Scientist: Our target is an aminoacyl-tRNA synthetase from Burkholderiales, or possibly one domain of it. Its sequence is: MRMNDQEYFRSCIAKERHLAQLLGHQHIEECYESAGTLWDNAQALPQWTRDWGACGSLMTRFGITVVYGKESGQPETSFATMGSTVVHFADHPNRDRAVMFGIVREVVFLLEHGKAAKAAPETSSGLS

The starting antibody Fv is: VH: EVQLVQSGAEVKKPGSSVKVSCKASGGSLRNDNFSWVRQAPGQGLEWMGVIFVKYGITDYAQKFQGRVTITADESTSTAYMELSSLRSEDTAVYYCARYGLGPGGKLFSYWGQGTLVTVSS VL: NFMLTQPHSVSESPGKTVTISCTRSSGSIGDYSVQWYQQRPGSAPTTVIYRSKYRPSGVPDRFSGSIDSSSNSASLTISGLKTEDEADYYCQSGEDLRLVRVFGGGTKLTVL

Backbone model:
Amino acid sequence: MRMNDQEYFRSCIAKERHLAQLLGHQHIEECYESAGTLWDNAQALPQWTRDWGACGSLMTRFGITVVYGKESGQPETSFATMGSTVVHFADHPNRDRAVMFGIVREVVFLLEHGKAAKAAPETSSGLS
Amino acid sequence: EVQLVQSGAEVKKPGSSVKVSCKASGGSLRNDNFSWVRQAPGQGLEWMGVIFVKYGITDYAQKFQGRVTITADESTSTAYMELSSLRSEDTAVYYCARYGLGPGGKLFSYWGQGTLVTVSS
Amino acid sequence: NFMLTQPHSVSESPGKTVTISCTRSSGSIGDYSVQWYQQRPGSAPTTVIYRSKYRPSGVPDRFSGSIDSSSNSASLTISGLKTEDEADYYCQSGEDLRLVRVFGGGTKLTVL
């Protein structure tokens, strides 16, 4: 079920803010005059859900693999998976945005749960 | 350096519509945001709306929701604001403002010269 | 759903420092970017501060912006005041849920 374009844009900004926090940025400011850019003081933060260059760096850093799938009875691919994350293209403005969003969501998941899993490797696989 | 040239002054009757243009020189509009701001005679600035050209997203102040439409045409480097159902209190100078990121991540901003729209019977 | 309140006017002599306040009625001033605009008589506005404290290229460093959390306000400070600084000054801010912006009522700066 697809959000309207403004809601979708804000959800992308929120996901990017969450990722930035997990990466150690503590003073994050949004500036719409700079196309919805997030800033840590004087540093413009990457637009991970909106810019393939930025998103691609996440893929290599975290080893993200994207697998495309097709629902039974459909003529075209309709979703993608990346680790524990699944995105359906119909929920996004286009496939590029869907895949970038999914990659960021998976990286957020890994950062939130991978450290906890590593800190308690024998018992943490079911806690995330 | 970068100039924003707006269309000329207009006189309109109540109930009609106006469409103000804002033509940018010096490059593509795609990575820029355009805002529209008006100023009634002797009054302060009033924000109307914005378009993020790259994403095709708009948002409008509640006061204008349903009456204002902001668009951009990348092929002509022109942003537009259309205001419908005009009334006498819509008499104002209408400004466009262009925002983007320049070298080194610094904001650049430019304002058009303004377009006087007069609504009278 | 908030207002930005500015003094109606301020005045100061050339060479001195003036500070123009911008108080937010709801939500924290520090959570949202504040822009400041200068408008000289008969002219379009220009941006002098963005993101609360940064200057666009070409704006002199005697213009500065700051935030005061205790008063929930932003301030524009102009040091070394020049007669050409005589203008109306507007603050502007927004909120996370909308792309919408709000202007303050404006402050007329007179340089005597």
């Amino acid at each position: 079920m697809r959000m309207n374009d403004q809601e979708y844009f804000r959800s992308c900004i929120a996901k990017e803010r969450h990722l930035a926090q997990l990466l150690g940025h503590q003073h994050i400011e949004e500036c719409y005059e700079s196309a919805g850019t997030l800033w840590d003081n004087a540093q413009a933060l990457p637009q991970w859900t909106r810019d393939w260059g930025a998103c691609g760096s996440l893929m290599t850093r975290f080893g993200i693999t994207v697998v495309y799938g097709k629902e039974s009875g459909q003529p075209e691919t309709s979703f993608a998976t990346m680790g524990s994350t699944v995105v359906h293209f119909a929920d996004h403005p286009n496939r590029d945005r869907a895949v970038m969003f999914g990659i960021v969501r998976e990286v957020v998941f890994l950062l939130e749960h991978g450290k906890a899993a590593k800190a308690a490797p024998e018992t943490s696989s079911g806690l995330s | 350096e970068v100039q924003l040239v707006q269309s000329g002054a207009e006189v309109k009757k109540p109930g009609s519509s106006v469409k103000v243009s804002c033509k940018a020189s010096g490059g593509s509009l795609r990575n820029d945001n355009f805002s529209w701001v008006r100023q009634a005679p002797g009054q302060g600035l009033e924000w109307m709306g914005v378009i993020f050209v790259k994403y095709g997203i708009t948002d409008y102040a509640q006061k204008f929701q349903g009456r204002v439409t902001i668009t951009a045409d990348e092929s002509t480097s022109t942003a537009y604001m259309e205001l419908s159902s005009l009334r006498s209190e819509d008499t104002a100078v209408y400004y466009c403002a262009r925002y983007g990121l320049g070298p080194g991540g610094k904001l650049f901003s430019y304002w058009g010269q303004g377009t006087l729209v007069t609504v009278s019977s | 759903n908030f207002m930005l309140t500015q003094p109606h006017s301020v005045s100061e002599s050339p060479g001195k420092t003036v500070t123009i306040s911008c108080t937010r009625s709801s939500g924290s001033i520090g959570d949202y970017s504040v822009q400041w605009y200068q408008q000289r008589p008969g002219s379009a506005p220009t941006t002098v501060i963005y993101r609360s404290k940064y200057r666009p290229s070409g704006v002199p460093d005697r213009f500065s912006g700051s935030i005061d959390s205790s008063s929930n306000s932003a301030s524009l400070t102009i040091s070394g005041l020049k007669t050409e600084d005589e203008a109306d000054y507007y603050c502007q801010s927004g909120e996370d849920l909308r792309l919408v912006r709000v202007f303050g009522g404006g402050t007329k700066l007179t340089v005597l």

What site does it face?

Colleague: A helix carrying Gln6, Phe9 and Arg10, beside a strand and loop where acidic Glu29, Glu30 and Glu33 surround Tyr32. Numbering is sequential along each chain. Antibody residues are marked VH or VL, and all others are the target's. The structures and binding effects are computed, and only experiments could confirm them.

Scientist: What does VH tyrosine 55 to valine do?

Colleague: That mutant is predicted to bind more weakly. The tyrosine lies against Phe9 and Arg50, and valine may be too short to reach both, though the mutant has no reliable pose to check.

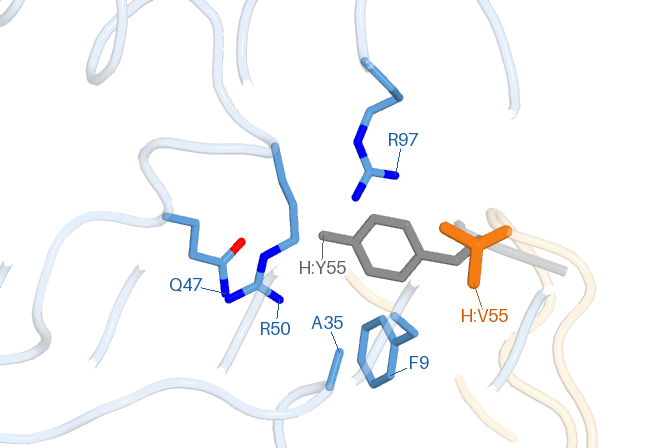
VH tyrosine 55 to valine near Phe9 and Arg50, with the old side chain gray, the new one orange and target residues blue. In every panel, a dashed line is a polar contact in that particular model; the text counts only contacts that most of the models share.

Scientist: And VH phenylalanine 52 to proline with VL glutamate 95 to aspartate?

Colleague: The pair comes out far behind in the prediction. VH Phe52 rests on Phe9, Tyr32 and Ala35, while VL Glu95 only grazes Tyr32. Losing the ring is a plausible cause, but the mutations come together and the new pose is uncertain.

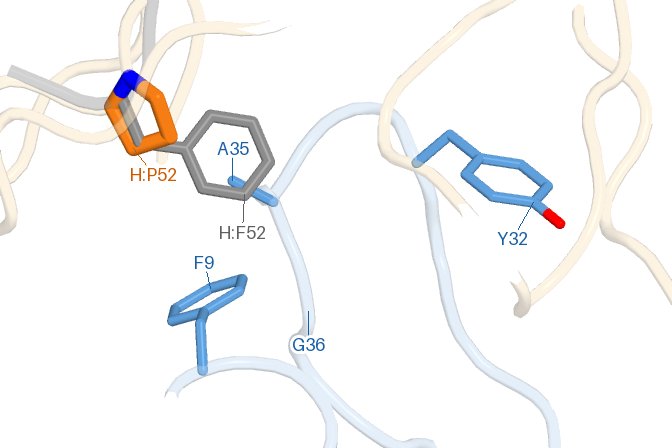
VH phenylalanine 52 to proline, with target Phe9, Tyr32 and Ala35.

Scientist: What about VH asparagine 33 to valine?

Colleague: It is predicted to bind far more tightly and becomes the baseline, the design we build on and compare against. Asparagine hydrogen-bonds to the Tyr32 backbone, whereas valine just brushes Tyr32 and Ala35. Perhaps that bond doesn't repay the cost of stripping water from an amide. VL Asp96 also no longer sits near the like-charged Glu30, which may help.

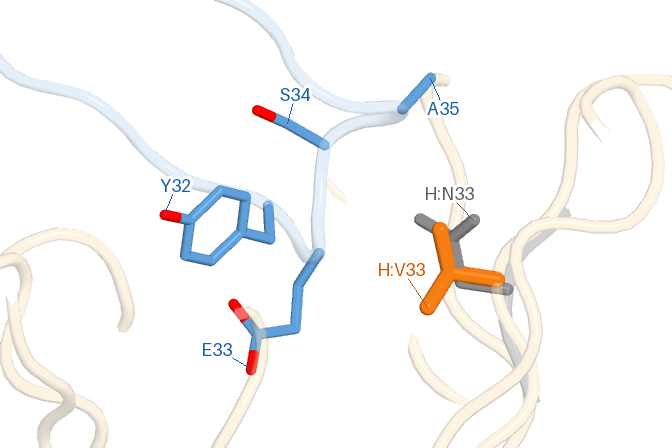
VH asparagine 33 to valine, beside the target loop from Tyr32 to Ala35.

Scientist: Suppose we change VH aspartate 59 to tyrosine and VL leucine 99 to valine?

Colleague: That is predicted to be tolerated, with no real gain, so the baseline stays. VH Asp59 hardly reaches Gln6, while tyrosine bonds to its backbone and lies against Gln6, Phe9 and Arg10. VL position 99 trades Tyr32 for Arg10. Hydrogen bonds appear elsewhere, but packing on Asp5 and Ala42 goes, so the changes may cancel.

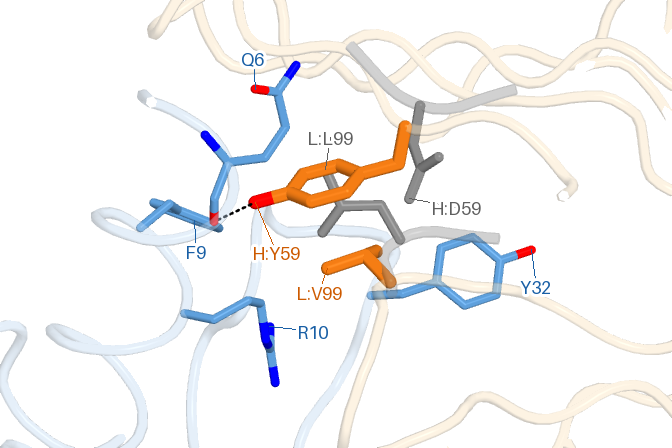
VH aspartate 59 to tyrosine and VL leucine 99 to valine, with target Gln6, Phe9, Arg10 and Tyr32.

Scientist: How about VH tyrosine 55 to tryptophan with VL glutamine 92 to aspartate?

Colleague: Together they are predicted to be very damaging. Tryptophan still covers Phe9 and Arg50 but lacks the hydrogen bond that tyrosine makes to Arg50 in this baseline. VL position 92 loses its light touch on Glu33, and VL Ser33 its bond to Glu29. Adding negative charge near this acidic stretch may also hurt.

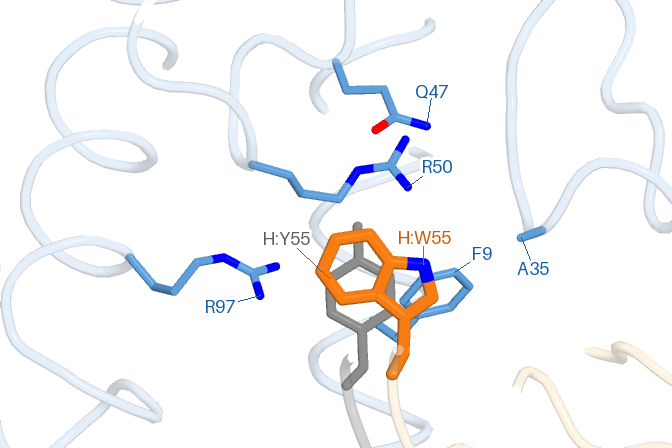
VH tyrosine 55 to tryptophan, with target Phe9, Gln47 and Arg50.

Scientist: And VH tyrosine 55 to tryptophan with VH leucine 107 to glutamine?

Colleague: This mutant is predicted to bind more weakly. Glutamine stays against Glu33 and swaps leucine's packing on Ser34 for a hydrogen bond, while VL Asp96 is back near Glu30. Both tryptophan mutants lose the Arg50 bond, suggesting that the tyrosine hydroxyl matters, though neither isolates it.

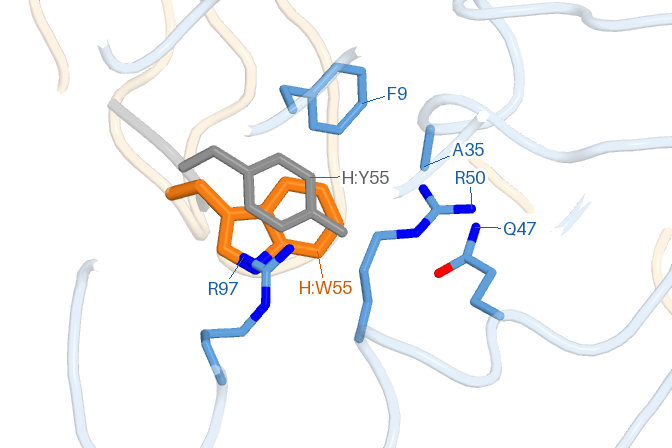
VH tyrosine 55 to tryptophan, shown with target Phe9, Ala35 and Arg50.

Scientist: What happens with VH valine 53 to proline and VL aspartate 96 to leucine?

Colleague: They come out ahead in the prediction, and both enter the baseline. Neither position has a steady target contact before or after, so contacts don't explain it. Removing a negative charge near an acidic site could help, as could stiffening a loop with proline.

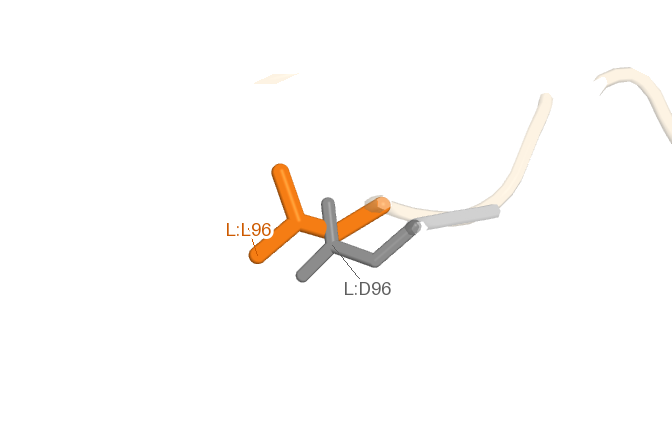
VL aspartate 96 to leucine, with no target residue near enough to draw.

Scientist: What about VH threonine 58 to leucine?

Colleague: It is predicted to be damaging. The threonine's backbone hydrogen-bonds to Gln6, which leucine only skims. VH Phe52 also loses Phe9 and Gly36, so the loop may shift in a way that new VL contacts don't offset.

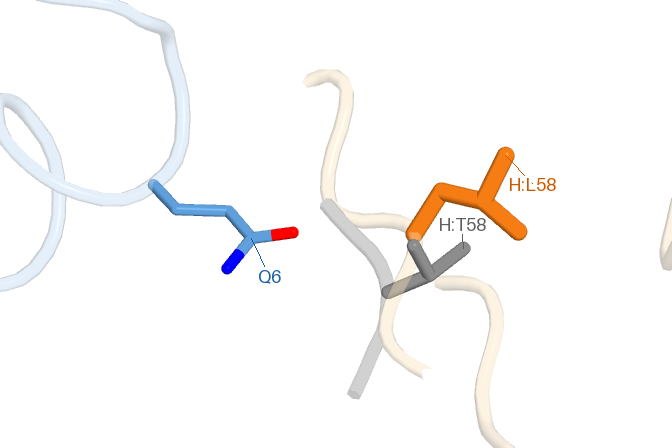
VH threonine 58 to leucine, beside target Gln6.

Scientist: And returning VH valine 33 to asparagine?

Colleague: That comes out behind in the prediction. Valine now nestles against Tyr32 and Glu33, and asparagine replaces this with a bond to the Glu33 backbone. Valine is thus favored in two backgrounds, suggesting that a small nonpolar group suits this spot better than an amide.

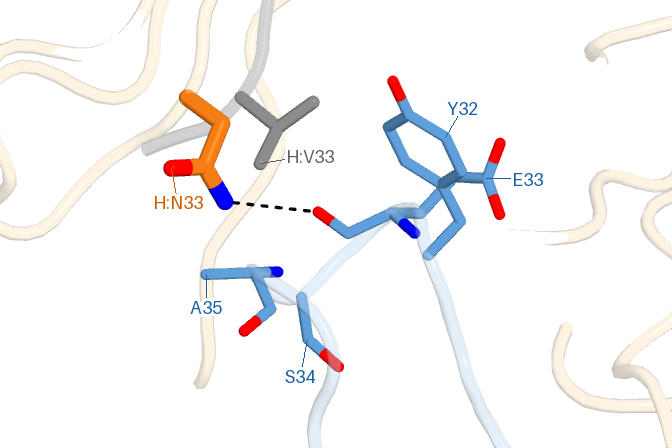
VH valine 33 to asparagine, with target Tyr32, Glu33, Ser34 and Ala35.

Scientist: How does VH tyrosine 99 to asparagine fare with VL arginine 51 to tryptophan?

Colleague: The mutant is predicted to bind far more weakly. VH Tyr99 leans on Glu33. VL Arg51 forms a salt bridge with Glu29, bonds to the Asn41 backbone and lies along Cys31 and Trp39. Tryptophan cannot supply that charge, but with two mutations and no trustworthy pose, the cause remains open.

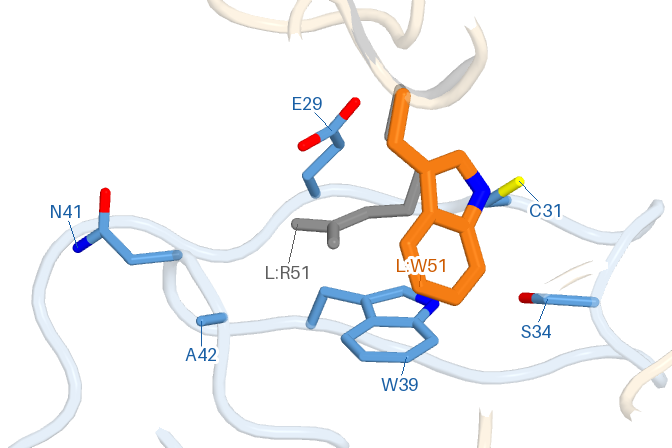
VL arginine 51 to tryptophan, laid onto the earlier design's pose, with target Glu29, Cys31, Trp39 and Asn41.

Scientist: What of VH leucine 29 to isoleucine with VH phenylalanine 52 to isoleucine?

Colleague: In the prediction, they come out behind. VH position 29 makes no stable target contact either way. At VH position 52, isoleucine keeps Ala35 but gives up Phe9 and Gly36. Being hydrophobic may not be enough here without the reach of a ring.

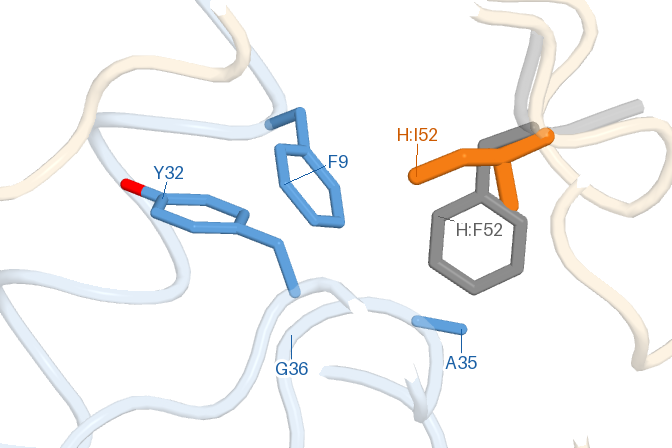
VH phenylalanine 52 to isoleucine, with target Phe9, Tyr32, Ala35 and Gly36.

Scientist: And VH proline 53 to valine with VL arginine 101 to tyrosine?

Colleague: The pair is predicted to be advantageous and becomes the baseline. VH position 53 still has no steady contact. At VL position 101, tyrosine keeps the packing on Tyr32 and replaces the Glu33 salt bridge with a hydrogen bond. VH Phe52 and VH Asp59 also gain contacts with Tyr32, so a snugger fit around that ring may contribute, though neither mutation is isolated.

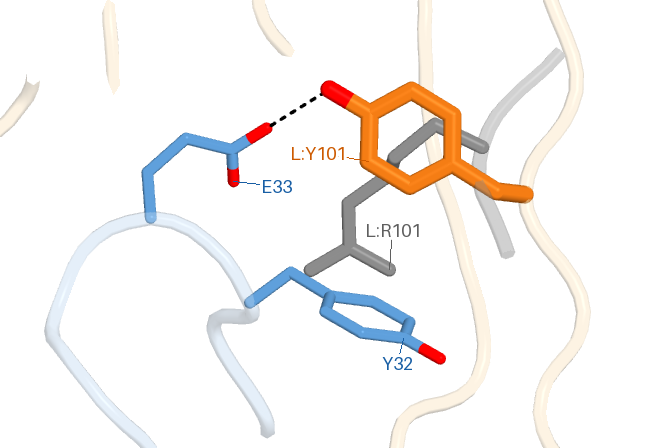
VL arginine 101 to tyrosine, with target Tyr32 and Glu33.

Scientist: What follows from VH threonine 58 to serine and VL leucine 97 to asparagine?

Colleague: That mutant is predicted to bind more weakly. Serine preserves the backbone bond to Gln6. VL Leu97, however, spans Arg10, Ile13, Ala14 and Glu30, while asparagine only grazes Arg10 and Glu30. Lost nonpolar packing on the helix seems the likelier cause.

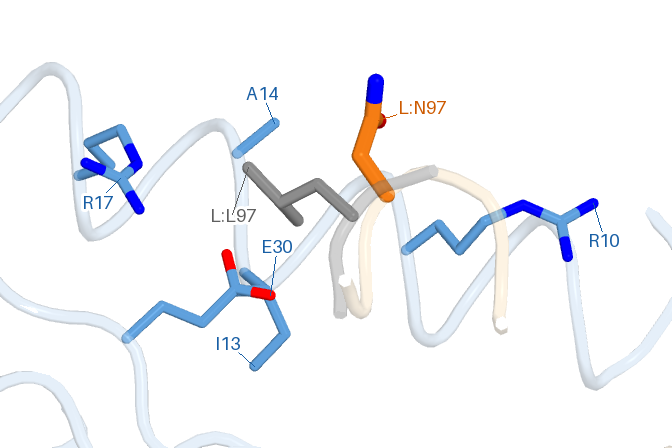
VL leucine 97 to asparagine, with target Arg10, Ile13, Ala14 and Glu30.

Scientist: How about VL leucine 96 to isoleucine?

Colleague: It comes out about level in the prediction, so leucine stays. In this baseline, leucine touches Ile13, Tyr32 and Gly36, and its backbone bonds to Arg10 and Glu30. Isoleucine loses Gly36 and the Arg10 bond but adds packing on Phe9 and Glu30. Either hydrophobic shape appears to fit.

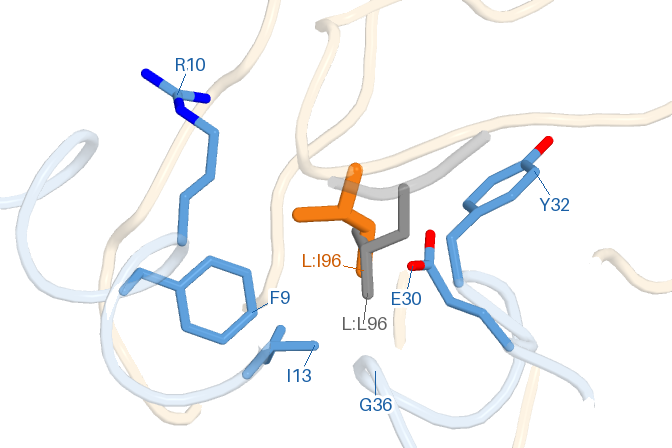
VL leucine 96 to isoleucine, with target Phe9, Ile13, Glu30 and Tyr32.

Scientist: And VL glutamine 35 to histidine?

Colleague: The mutation is predicted to be damaging. Both side chains touch and hydrogen-bond to Glu33, so local contacts don't explain it. The ring may nudge the wider interface: VH Tyr55 loses its Arg50 bond, and VL Leu97 its Ile13 contact and Glu30 bond, although VL Ser33 gains bonds.

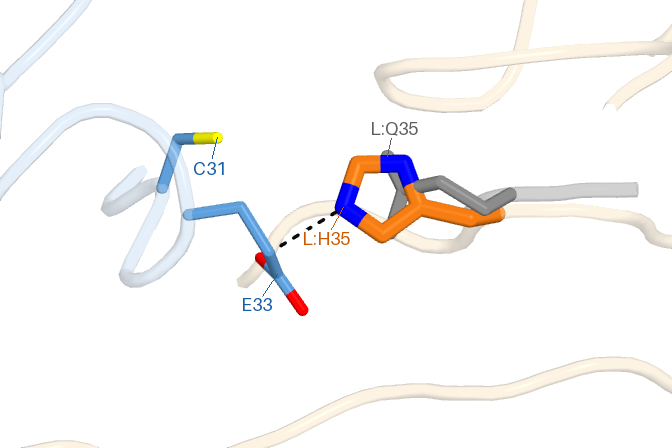
VL glutamine 35 to histidine, with target Cys31 and Glu33.

Scientist: What about VL tyrosine 32 to serine with VL serine 33 to glycine?

Colleague: They come out far behind in the prediction. VL Tyr32 rests on Glu30, which its replacement scarcely reaches. VL Ser33 touches Glu29 and Cys31 and pairs backbones with Glu30, whereas glycine makes only a backbone bond to Glu29. Smaller side chains and a more flexible loop probably loosen the hold on this strand.

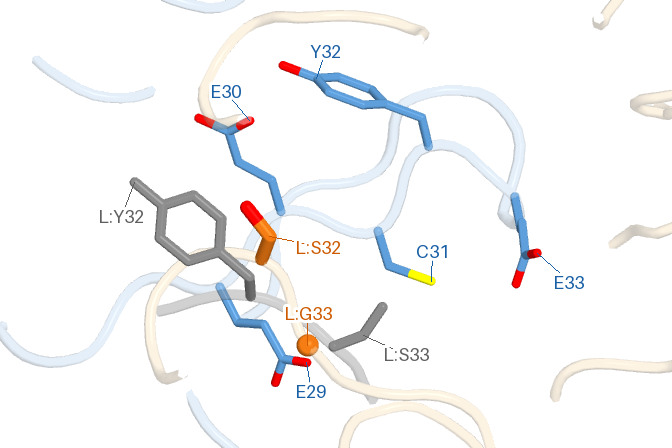
VL tyrosine 32 to serine and VL serine 33 to glycine, along target Glu29 to Glu33.

Scientist: And VH tyrosine 99 to phenylalanine with VL leucine 99 to phenylalanine?

Colleague: The pair is predicted to be tolerated, with little change, and the baseline stays. Either ring at VH position 99 lies against Glu33, so the hydroxyl looks dispensable. VL Phe99 keeps leucine's Arg10 contact and adds Gln6 without evident benefit.

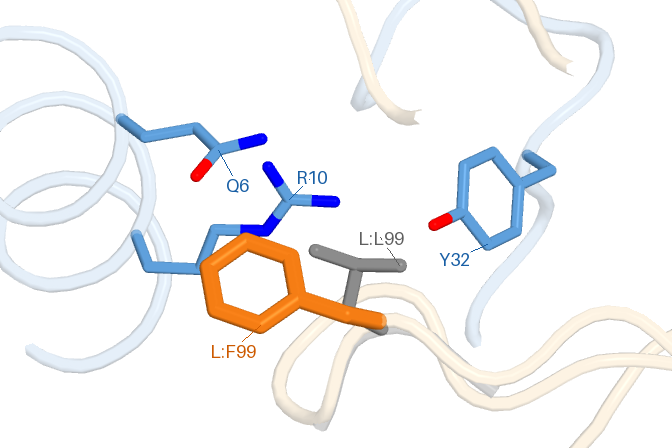
VL leucine 99 to phenylalanine, with target Gln6, Arg10 and Tyr32.

Scientist: Which design is best overall?

Colleague: The one carrying VH asparagine 33 to valine, VL aspartate 96 to leucine and VL arginine 101 to tyrosine. It is predicted to bind far more tightly than the start, with a confidently modelled interface. Its sequence is: VH: EVQLVQSGAEVKKPGSSVKVSCKASGGSLRNDVFSWVRQAPGQGLEWMGVIFVKYGITDYAQKFQGRVTITADESTSTAYMELSSLRSEDTAVYYCARYGLGPGGKLFSYWGQGTLVTVSS VL: NFMLTQPHSVSESPGKTVTISCTRSSGSIGDYSVQWYQQRPGSAPTTVIYRSKYRPSGVPDRFSGSIDSSSNSASLTISGLKTEDEADYYCQSGELLRLVYVFGGGTKLTVL

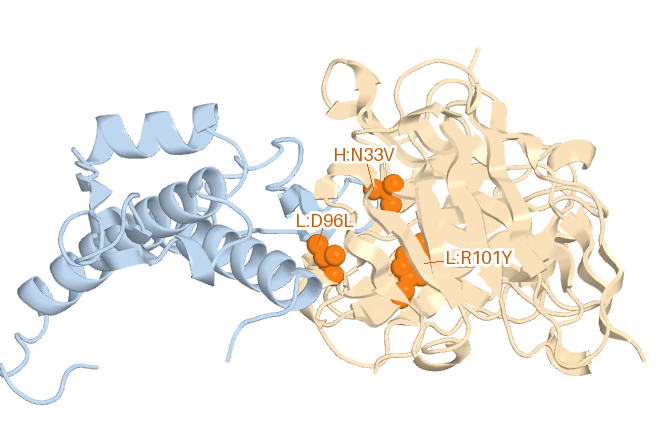
The whole final complex, with the target pale blue, the binder pale orange and side chains that differ from the start as orange spheres.

Scientist: So what does this target want from a binder?

Colleague: The predictions favor aromatic rings around Phe9 and Tyr32: VH Phe52, VH Tyr55 with its bond to Arg50, and VL Tyr101 with its bond to Glu33. They favor nonpolar side chains nearby, with valine at VH position 33, leucine or isoleucine at VL position 96, and VL Leu97 against the helix. Along the acidic stretch, they favor keeping positive VL Arg51 opposite Glu29, VL Tyr32 and VL Ser33 on the strand, and VL Gln35 at Glu33. Position 99 in either chain seems more forgiving.

They argue against shrinking the contacting rings, enlarging VH Tyr55, disturbing the backbone bond from VH Thr58 to Gln6, replacing nonpolar packing with amides, and placing aspartates near the target's glutamates. Much of this rests on paired mutations, so the predicted preference for VH Val33, seen alone in both directions, is the firmest.